The target is a calcium-binding protein from Actinomycetota, possibly a single domain of it.

Target sequence: MHSDDDLDELIERIAVDAYGDEGYWCFLQAIENETTSPIPATLVGVPVHLTGIDFDGDERRGLVANVERDGHATTISILDIALPDPQQTTAHVIAAYQRWLGLT

Starting nanobody, numbered sequentially along the chain: QVQLVESGGGLVQAGGSLRLSCAASGRTSSIKAMGWFRQAPGKEREFVAAINFGDDSTYYADSVKGRFTISRDNAKNTVYLQMNSLKPEDTAVYYCAARLLETKNYYLEKRYAYWGQGTQVTVSS

The two are predicted to dock like this:
């Protein structure tokens, strides 16, 4: 469980001085630092493996997740996956990213 | 934002040397690393070298290791690529790039937020 105050503190540590799209790069670094890929995830309830995170400069998509299932790989918005495993740090940083998007 | 301007390209005979420079300007305090990529005619752009601004560690593509040296001027936001023992295969447009990430994968061009316009290096046989 992550309180809004906890998330706002984390956002501030990650991206308080970011300019323009620099916030996306800051969150990418933070999520990568906490994540040892591959990890299990779900895509709209379907089990997948999260194999990596990226940002290709497109603010409409934002951060993207590389996912794999049954030998098929694809890239989707990180907002479309859920982490069923309570690796709290990775999930916590993704939650902060989601909240950061809502504040802007 | 950040602007990157390359200089030092040109024509050189095989076995010769060139030194490329890349000057960064603008909001440069956010830069965590800089690197060089190159693109030969008809080929995909490929990683050449990178330097981490935090600890000055350097990374090189296997094809240039031992011949090229990346360095920077700590007093300026300028990065250099010393290219020795040049071969015709080194002929390419060389691009300077800057990234806002401290993490690994310096070879991945998608991880670089800012790019220069490129400078031509031509190595004649």
């Amino acid at each position: 469980m992550h309180s809004d105050d906890d998330l706002d503190e984390l956002i501030e540590r990650i991206a308080v001085d970011a300019y323009g799209d620099e916030g996306y790069w800051c969150f990418l670094q933070a999520i990568e630092n906490e994540t040892t890929s591959p990890i299990p995830a779900t895509l709209v309830g379907v089990p997948v493996h999260l194999t990596g995170i990226d940002f290709d400069g497109d603010e409409r998509r934002g951060l993207v997740a590389n996912v794999e299932r049954d030998g098929h790989a694809t890239t989707i918005s990180i907002l479309d996956i859920a982490l069923p495993d309570p690796q709290q740090t990775t999930a916590h940083v993704i939650a902060a990213y989601q909240r950061w998007l809502g504040l802007t | 934002q950040v602007q990157l301007v390359e200089s030092g390209g040109g024509l050189v005979q095989a076995g010769g040397s060139l030194r490329l420079s890349c000057a960064a300007s603008g909001r440069t305090s956010s830069i965590k690393a800089m690197g060089w990529f190159r693109q030969a005619p008809g080929k995909e752009r490929e990683f050449v070298a990178a330097i981490n601004f935090g600890d000055d560690s350097t990374y090189y593509a296997d094809s240039v290791k031992g011949r090229f040296t990346i360095s920077r001027d700590n007093a300026k936001n300028t990065v250099y690529l010393q290219m020795n023992s040049l071969k015709p295969e080194d002929t390419a447009v060389y691009y300077c790039a800057a990234r806002l990430l401290e993490t690994k994968n310096y070879y991945l061009e998608k991880r670089y937020a800012y790019w220069g316009q490129g400078t031509q290096v031509t190595v004649s046989s």

All structures and effects described here come from computation, and none was measured in an experiment.

## Step 1: R27V and Y114E

Q: Should I expect binder edits R27V in CDR1 and Y114E in CDR3 to leave binding intact, or change it?

A: Change it, for the worse, the model predicts. Neither design has a reliable placement on the target, so contacts offer no explanation. Both edits make the binder more negative, which may suit this acidic target poorly. The starting design remains the reference.

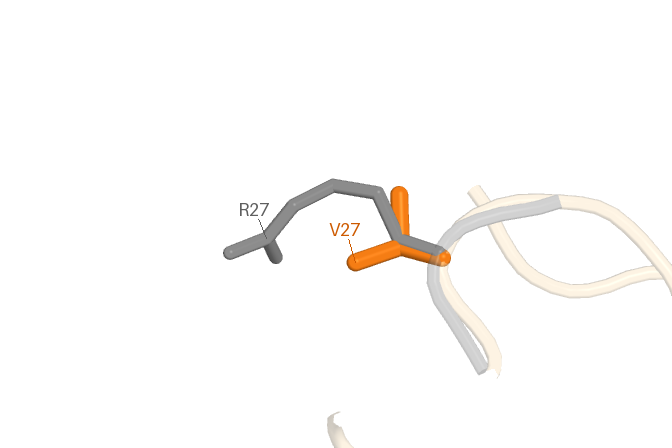
R27V, with the old binder overlaid on the new pose, the old side chain gray and the new one orange; target residues, blue in these close-ups, are too distant to appear. These views use one predicted model apiece and draw its polar contacts as dashes; the discussion ignores those that don't recur across predictions.

## Step 2: R111L

Q: In the computational model, does R111L in CDR3 tighten or loosen the complex?

A: It loosens the complex. The binder's position is still uncertain, so the cause is too, though this edit also removes a positive charge. R111 stays.

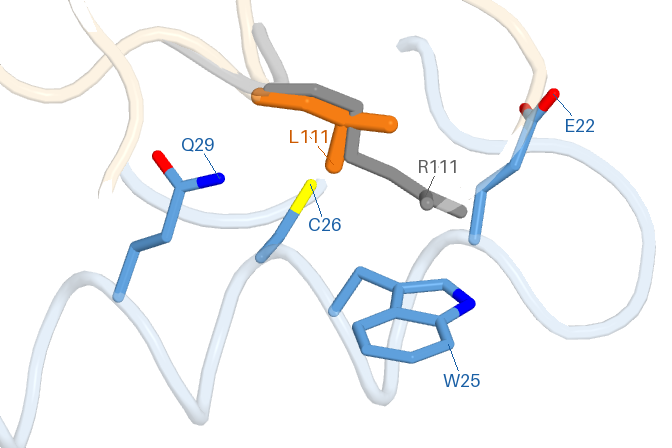
R111L near target E22, W25, C26 and Q29, with the old binder overlaid on the new pose.

## Step 3: E102T

Q: Is predicted binding lower or higher after E102T in CDR3?

A: Higher. A credible pose emerges where there was none, and binder T102 forms two hydrogen bonds to target Q29, one involving backbone. A small, neutral, polar residue probably fits beside this acidic helix better than glutamate does. This design becomes the reference.

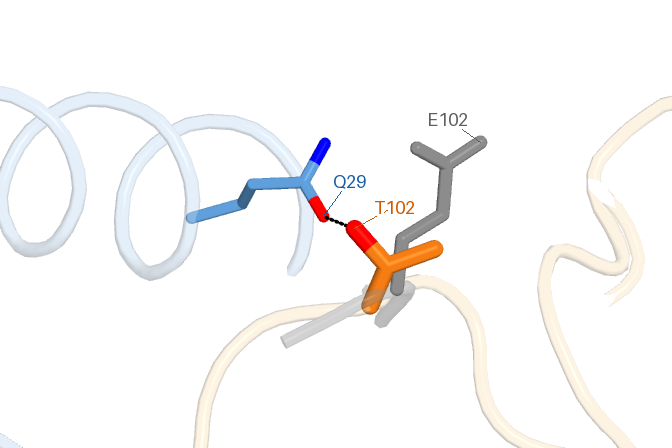
E102T beside target Q29.

## Step 4: L101R

Q: Should I expect L101R in CDR3 to preserve binding, or change it?

A: Change it, for the worse, according to the prediction. Binder L101 rests against W25, L28 and Q29 on the target helix. With arginine the binder adopts a different pose, in which R101 hydrogen-bonds to the backbone of target I14 and V16 and touches D17 and C26. These contacts apparently cannot replace leucine's nonpolar fit, and L101 is kept.

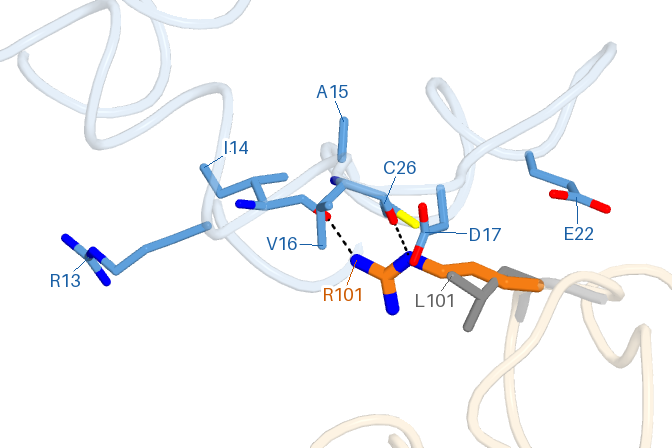
L101R near target I14, V16, D17 and C26, with the old binder overlaid on the new pose.

## Step 5: S30R and Y114R

Q: In the model, do S30R in CDR1 and Y114R in CDR3 tighten or loosen the complex?

A: They tighten it. Binder S30 and Y114 each offered a hydrogen bond to target E22. Now R30 lies against E22, forms a salt bridge with it and hydrogen-bonds to the target's V16 backbone, while R114 pairs with target D21.

Binder L100 loses contact with target E22, and binder T103 with target Q29 and E32. The new charge pairs plausibly outweigh those losses, though neither edit can be credited alone. Both enter the reference.

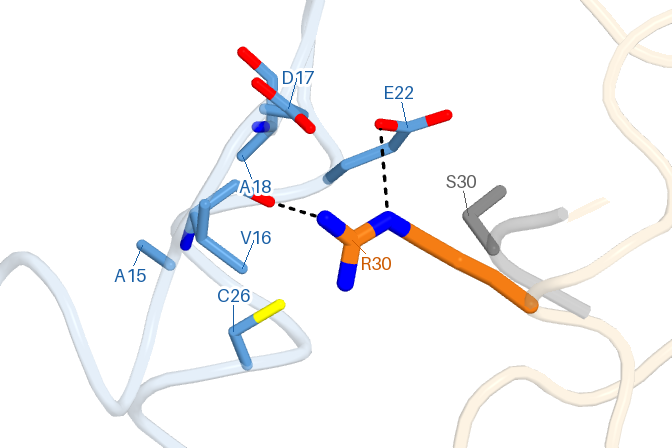
S30R beside target V16, D17, A18 and E22.

## Step 6: L100F and L101P

Q: Is predicted binding lower or higher after L100F and L101P in CDR3?

A: Much lower. Both binder leucines leaned on target W25, with L101 also reaching L28 and Q29, and the variant has no dependable pose. Phenylalanine may crowd the site, or proline may distort the loop. Neither edit is kept.

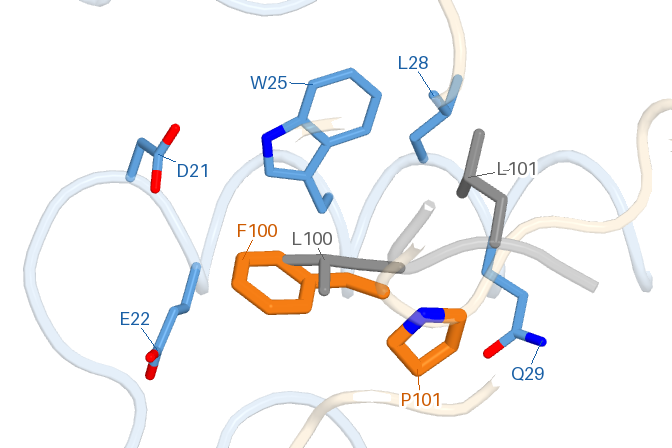
L100F and L101P near target E22, W25, L28 and Q29.

## Step 7: L101H and R114Y

Q: Should I expect L101H and R114Y in CDR3 to leave binding intact, or change it?

A: Change it, and the prediction is far worse. The model can no longer place the binder with confidence. The edits put a polar ring where leucine met target W25, L28 and Q29, and remove the charge that paired with target D21. Either could hurt, and the reference stands.

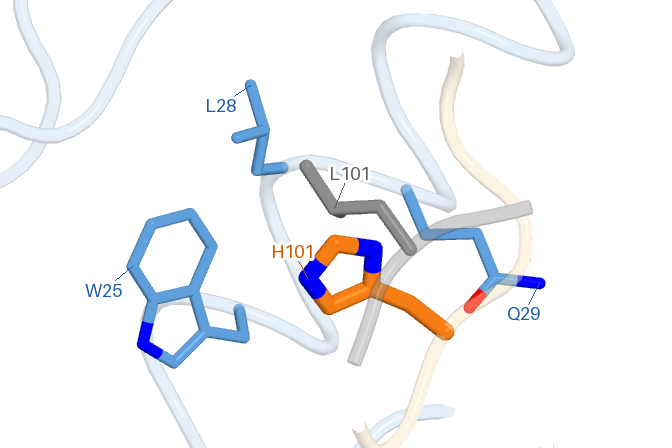
L101H beside target W25, L28 and Q29.

## Step 8: K110V and A113G

Q: In the model, do K110V and A113G in CDR3 tighten or loosen the complex?

A: They loosen it greatly, leaving no trustworthy pose. Binder K110 lay against target D54 in a salt bridge, which valine cannot form. Binder A113 touched target W25, and glycine removes its methyl group while making the loop more flexible. The two effects cannot be separated, and both edits are dropped.

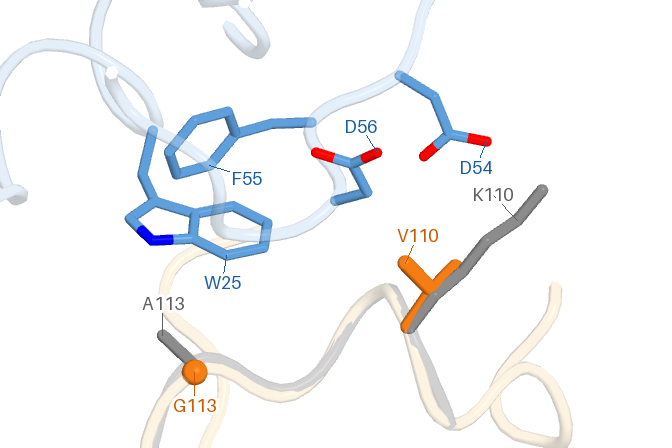
K110V and A113G near target W25 and D54, with the variant overlaid on the earlier pose.

## Step 9: L101H

Q: Is predicted binding lower or higher after L101H alone?

A: Much lower. Yet binder H101 touches the same target W25, L28 and Q29 as leucine did. Binder R30 even gains a hydrogen bond to the target's D17 backbone, and binder T103 regains contact with target Q29.

The contacts therefore do not explain the drop. Perhaps a flat, polar ring fits this largely nonpolar patch less well than a branched hydrocarbon. L101 stays.

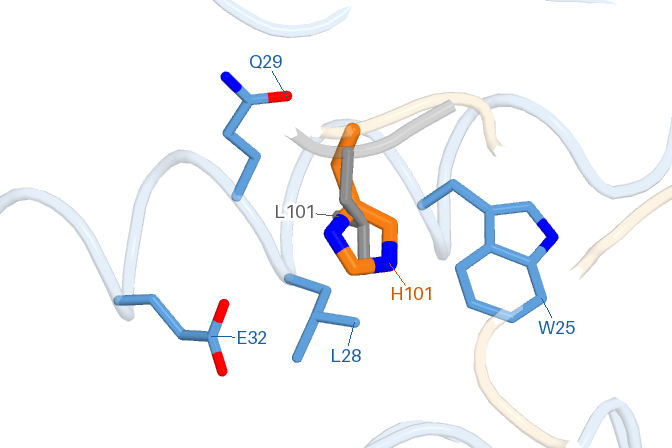
L101H among target W25, L28, Q29 and E32.

## Step 10: T102V and R111K

Q: Should I expect T102V and R111K in CDR3 to preserve binding, or change it?

A: Change it, much for the worse in the model, where the pose becomes uncertain. Binder T102 hydrogen-bonded to target Q29, and valine has a similar shape but no hydroxyl. Binder R111 formed salt bridges with target E32 and D54 and a hydrogen bond to the I53 backbone. Lysine keeps the charge but may not span all three partners. Either edit could be responsible, and neither is kept.

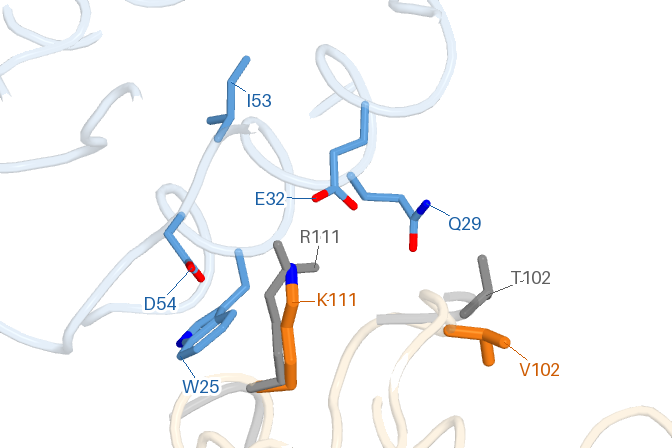
T102V and R111K near target Q29, E32, I53 and D54, with the variant overlaid on the earlier pose.

## Step 11: R111F

Q: In the model, does R111F tighten or loosen the complex?

A: It loosens it severely, and this single edit is enough to lose a reliable pose. Phenylalanine offers neither charge for target E32 and D54 nor a side-chain donor for the I53 backbone. Binder R111 thus looks like an anchor linking the target's helix to its strand, and it remains in the reference.

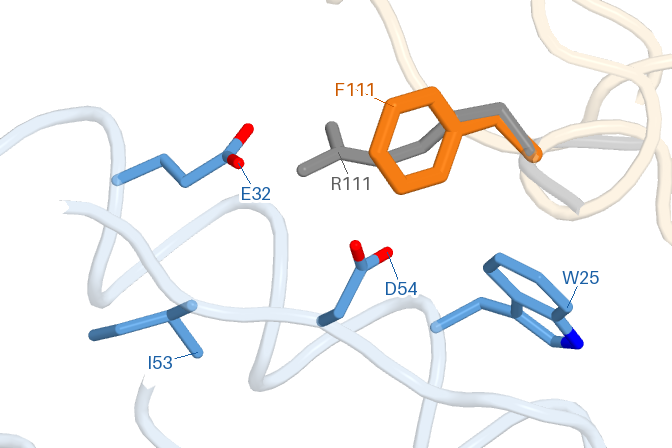
R111F near target W25, E32, I53 and D54, with the variant overlaid on the earlier pose.

## Step 12: R30N and L101Y

Q: Is predicted binding lower or higher after R30N in CDR1 and L101Y in CDR3?

A: Much lower. Binder N30 manages only a hydrogen bond to target E22, giving up the salt bridge and the bond to the V16 backbone. Binder Y101 still touches target W25 but leaves L28 and Q29 for C26 and E22, hydrogen-bonding to the latter.

Binder R111 picks up target L28, but binder L100 loses target W25 and binder T102 loses a hydrogen bond to target Q29. The larger ring may unsettle its neighbours, although the shorter residue at 30 could also contribute. The reference is unchanged.

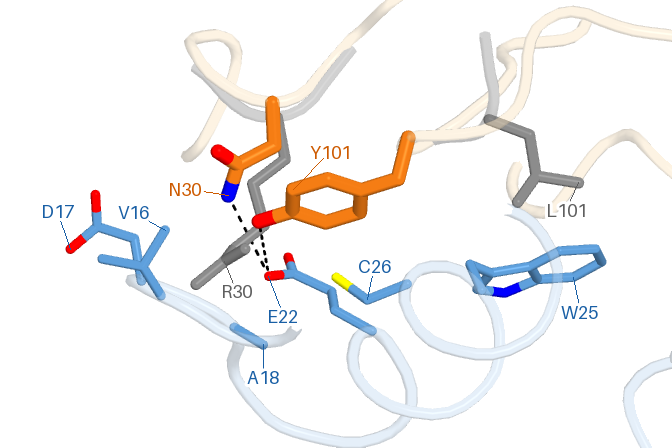
R30N and L101Y near target V16, E22, W25 and C26, with the old binder overlaid on the new pose.

## Step 13: L101W and R114N

Q: Should I expect L101W and R114N in CDR3 to leave binding intact, or change it?

A: Change it, with a far worse prediction and no convincing placement. Tryptophan may be too bulky for leucine's spot against target W25, L28 and Q29, and neutral asparagine cannot form a salt bridge with target D21. Both edits are discarded.

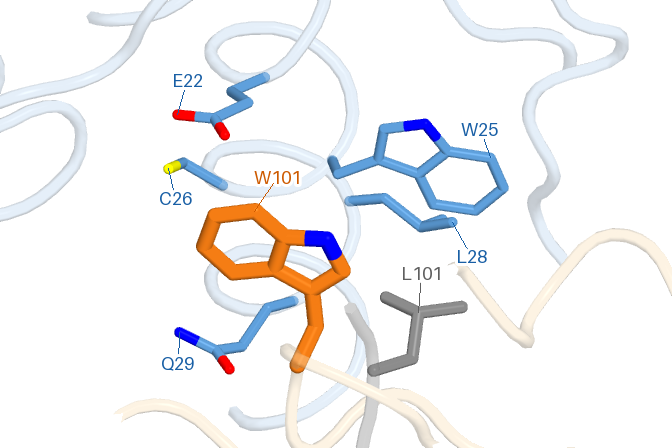
L101W near target E22, W25, L28 and Q29.

## Step 14: R30K and F53L

Q: In the model, do R30K in CDR1 and F53L in CDR2 tighten or loosen the complex?

A: They tighten it greatly. Binder K30 keeps the hydrogen bond to the target's V16 backbone and the contact with E22, and adds A18, though the salt bridge disappears. Binder position 53 makes no consistent contact with the target before or after.

In CDR3, L100 regains target E22, T103 hydrogen-bonds to target E32 again, and K104 settles against E32. The binder seems to sit better as a whole, but which edit causes this is unclear. Both join the reference.

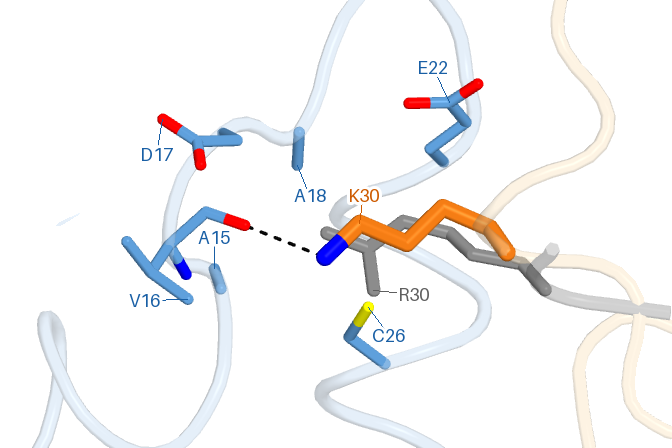
R30K beside target V16, A18 and E22.

## Step 15: R27L

Q: Is predicted binding lower or higher after R27L in CDR1?

A: Much lower. Binder R27 lay against target Y19, hydrogen-bonded to the D17 backbone and formed a salt bridge with E22. Leucine keeps only the Y19 contact, which suggests that arginine's charged, hydrogen-bonding tip supplies much of its value. R27 stays.

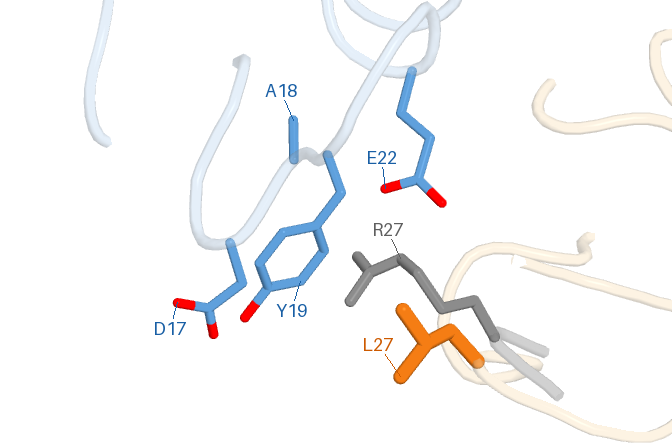
R27L beside target D17, A18, Y19 and E22.

## Step 16: K30R and T103S

Q: Should I expect K30R in CDR1 and T103S in CDR3 to preserve binding, or change it?

A: Change it, much for the worse, the model predicts. Binder R30 keeps lysine's contacts and restores the salt bridge to target E22. Binder S103 still hydrogen-bonds to target E32 but no longer nestles against Q29 and E32, and binder K104 also loses E32.

Threonine's methyl group may help seat the loop, though the edit at 30 could share the blame. An added salt bridge does not guarantee a better design, and the reference stands.

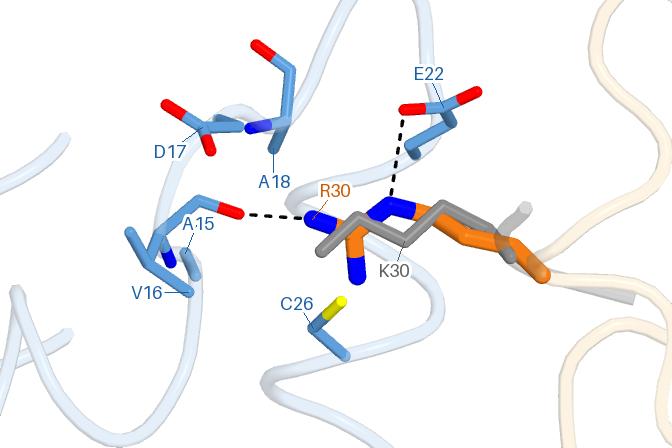
K30R beside target V16, A18 and E22.

## Step 17: R27K and A113G

Q: In the model, do R27K in CDR1 and A113G in CDR3 tighten or loosen the complex?

A: They loosen it greatly, and the binder shifts. Binder K27 holds none of arginine's contacts with target D17, Y19 and E22, and binder G113 loses target W25. Binder T102 also loses its backbone hydrogen bond to target Q29, and binder K110 fits less closely against target D54. Keeping the charge at 27 does not protect this pair of edits, and neither is carried forward.

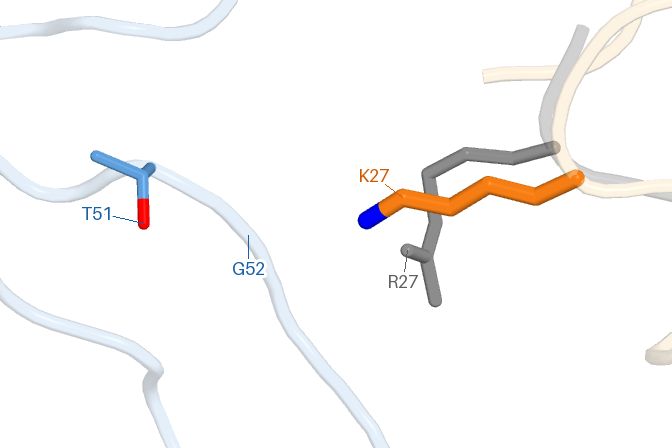
R27K near target T51 and G52, with the old binder overlaid on the new pose.

## What the predictions favor

The best design is the reference from step 14, which carries S30K, F53L, E102T and Y114R. Its modelled interface is confident, and its predicted binding is far better than that of the starting design.

Final sequence: QVQLVESGGGLVQAGGSLRLSCAASGRTSKIKAMGWFRQAPGKEREFVAAINLGDDSTYYADSVKGRFTISRDNAKNTVYLQMNSLKPEDTAVYYCAARLLTTKNYYLEKRYARWGQGTQVTVSS

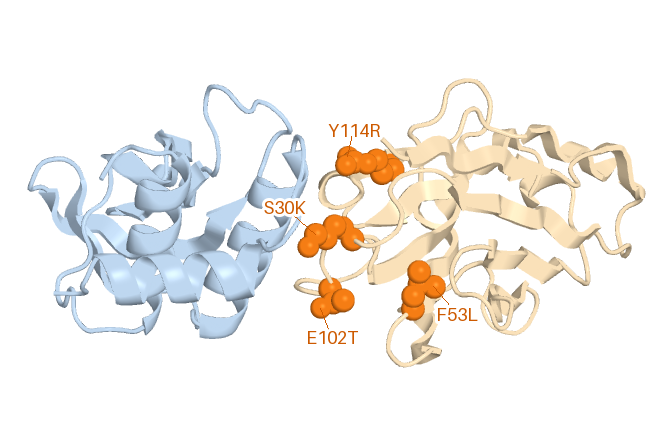
The final complex, with the target pale blue, the binder pale orange and the side chains that differ from the start as orange spheres.

The predictions favor a compact nonpolar center against the target helix. Binder L100, L101 and A113 gather around target W25, with L101 extending to L28 and Q29. Beside them, binder T102 and T103 supply small hydrogen-bonding side chains for target Q29 and E32.

Around that center, the model favors long, positive side chains. Binder R27 engages target D17, Y19 and E22, and binder K30 reaches the target's V16 backbone. Binder R111 links target E32, I53 and D54, while binder K104, K110 and R114 meet target E32, D54 and D21 respectively.

The clearest things to avoid, each shown by a single edit, are glutamate at binder position 102, arginine or histidine at 101, and hydrophobic replacements for R27 or R111. Paired edits also caution against large rings or proline in place of the central leucines, glycine at 113, trimming T103, removing the charge at 110 or 114, and treating lysine and arginine as interchangeable.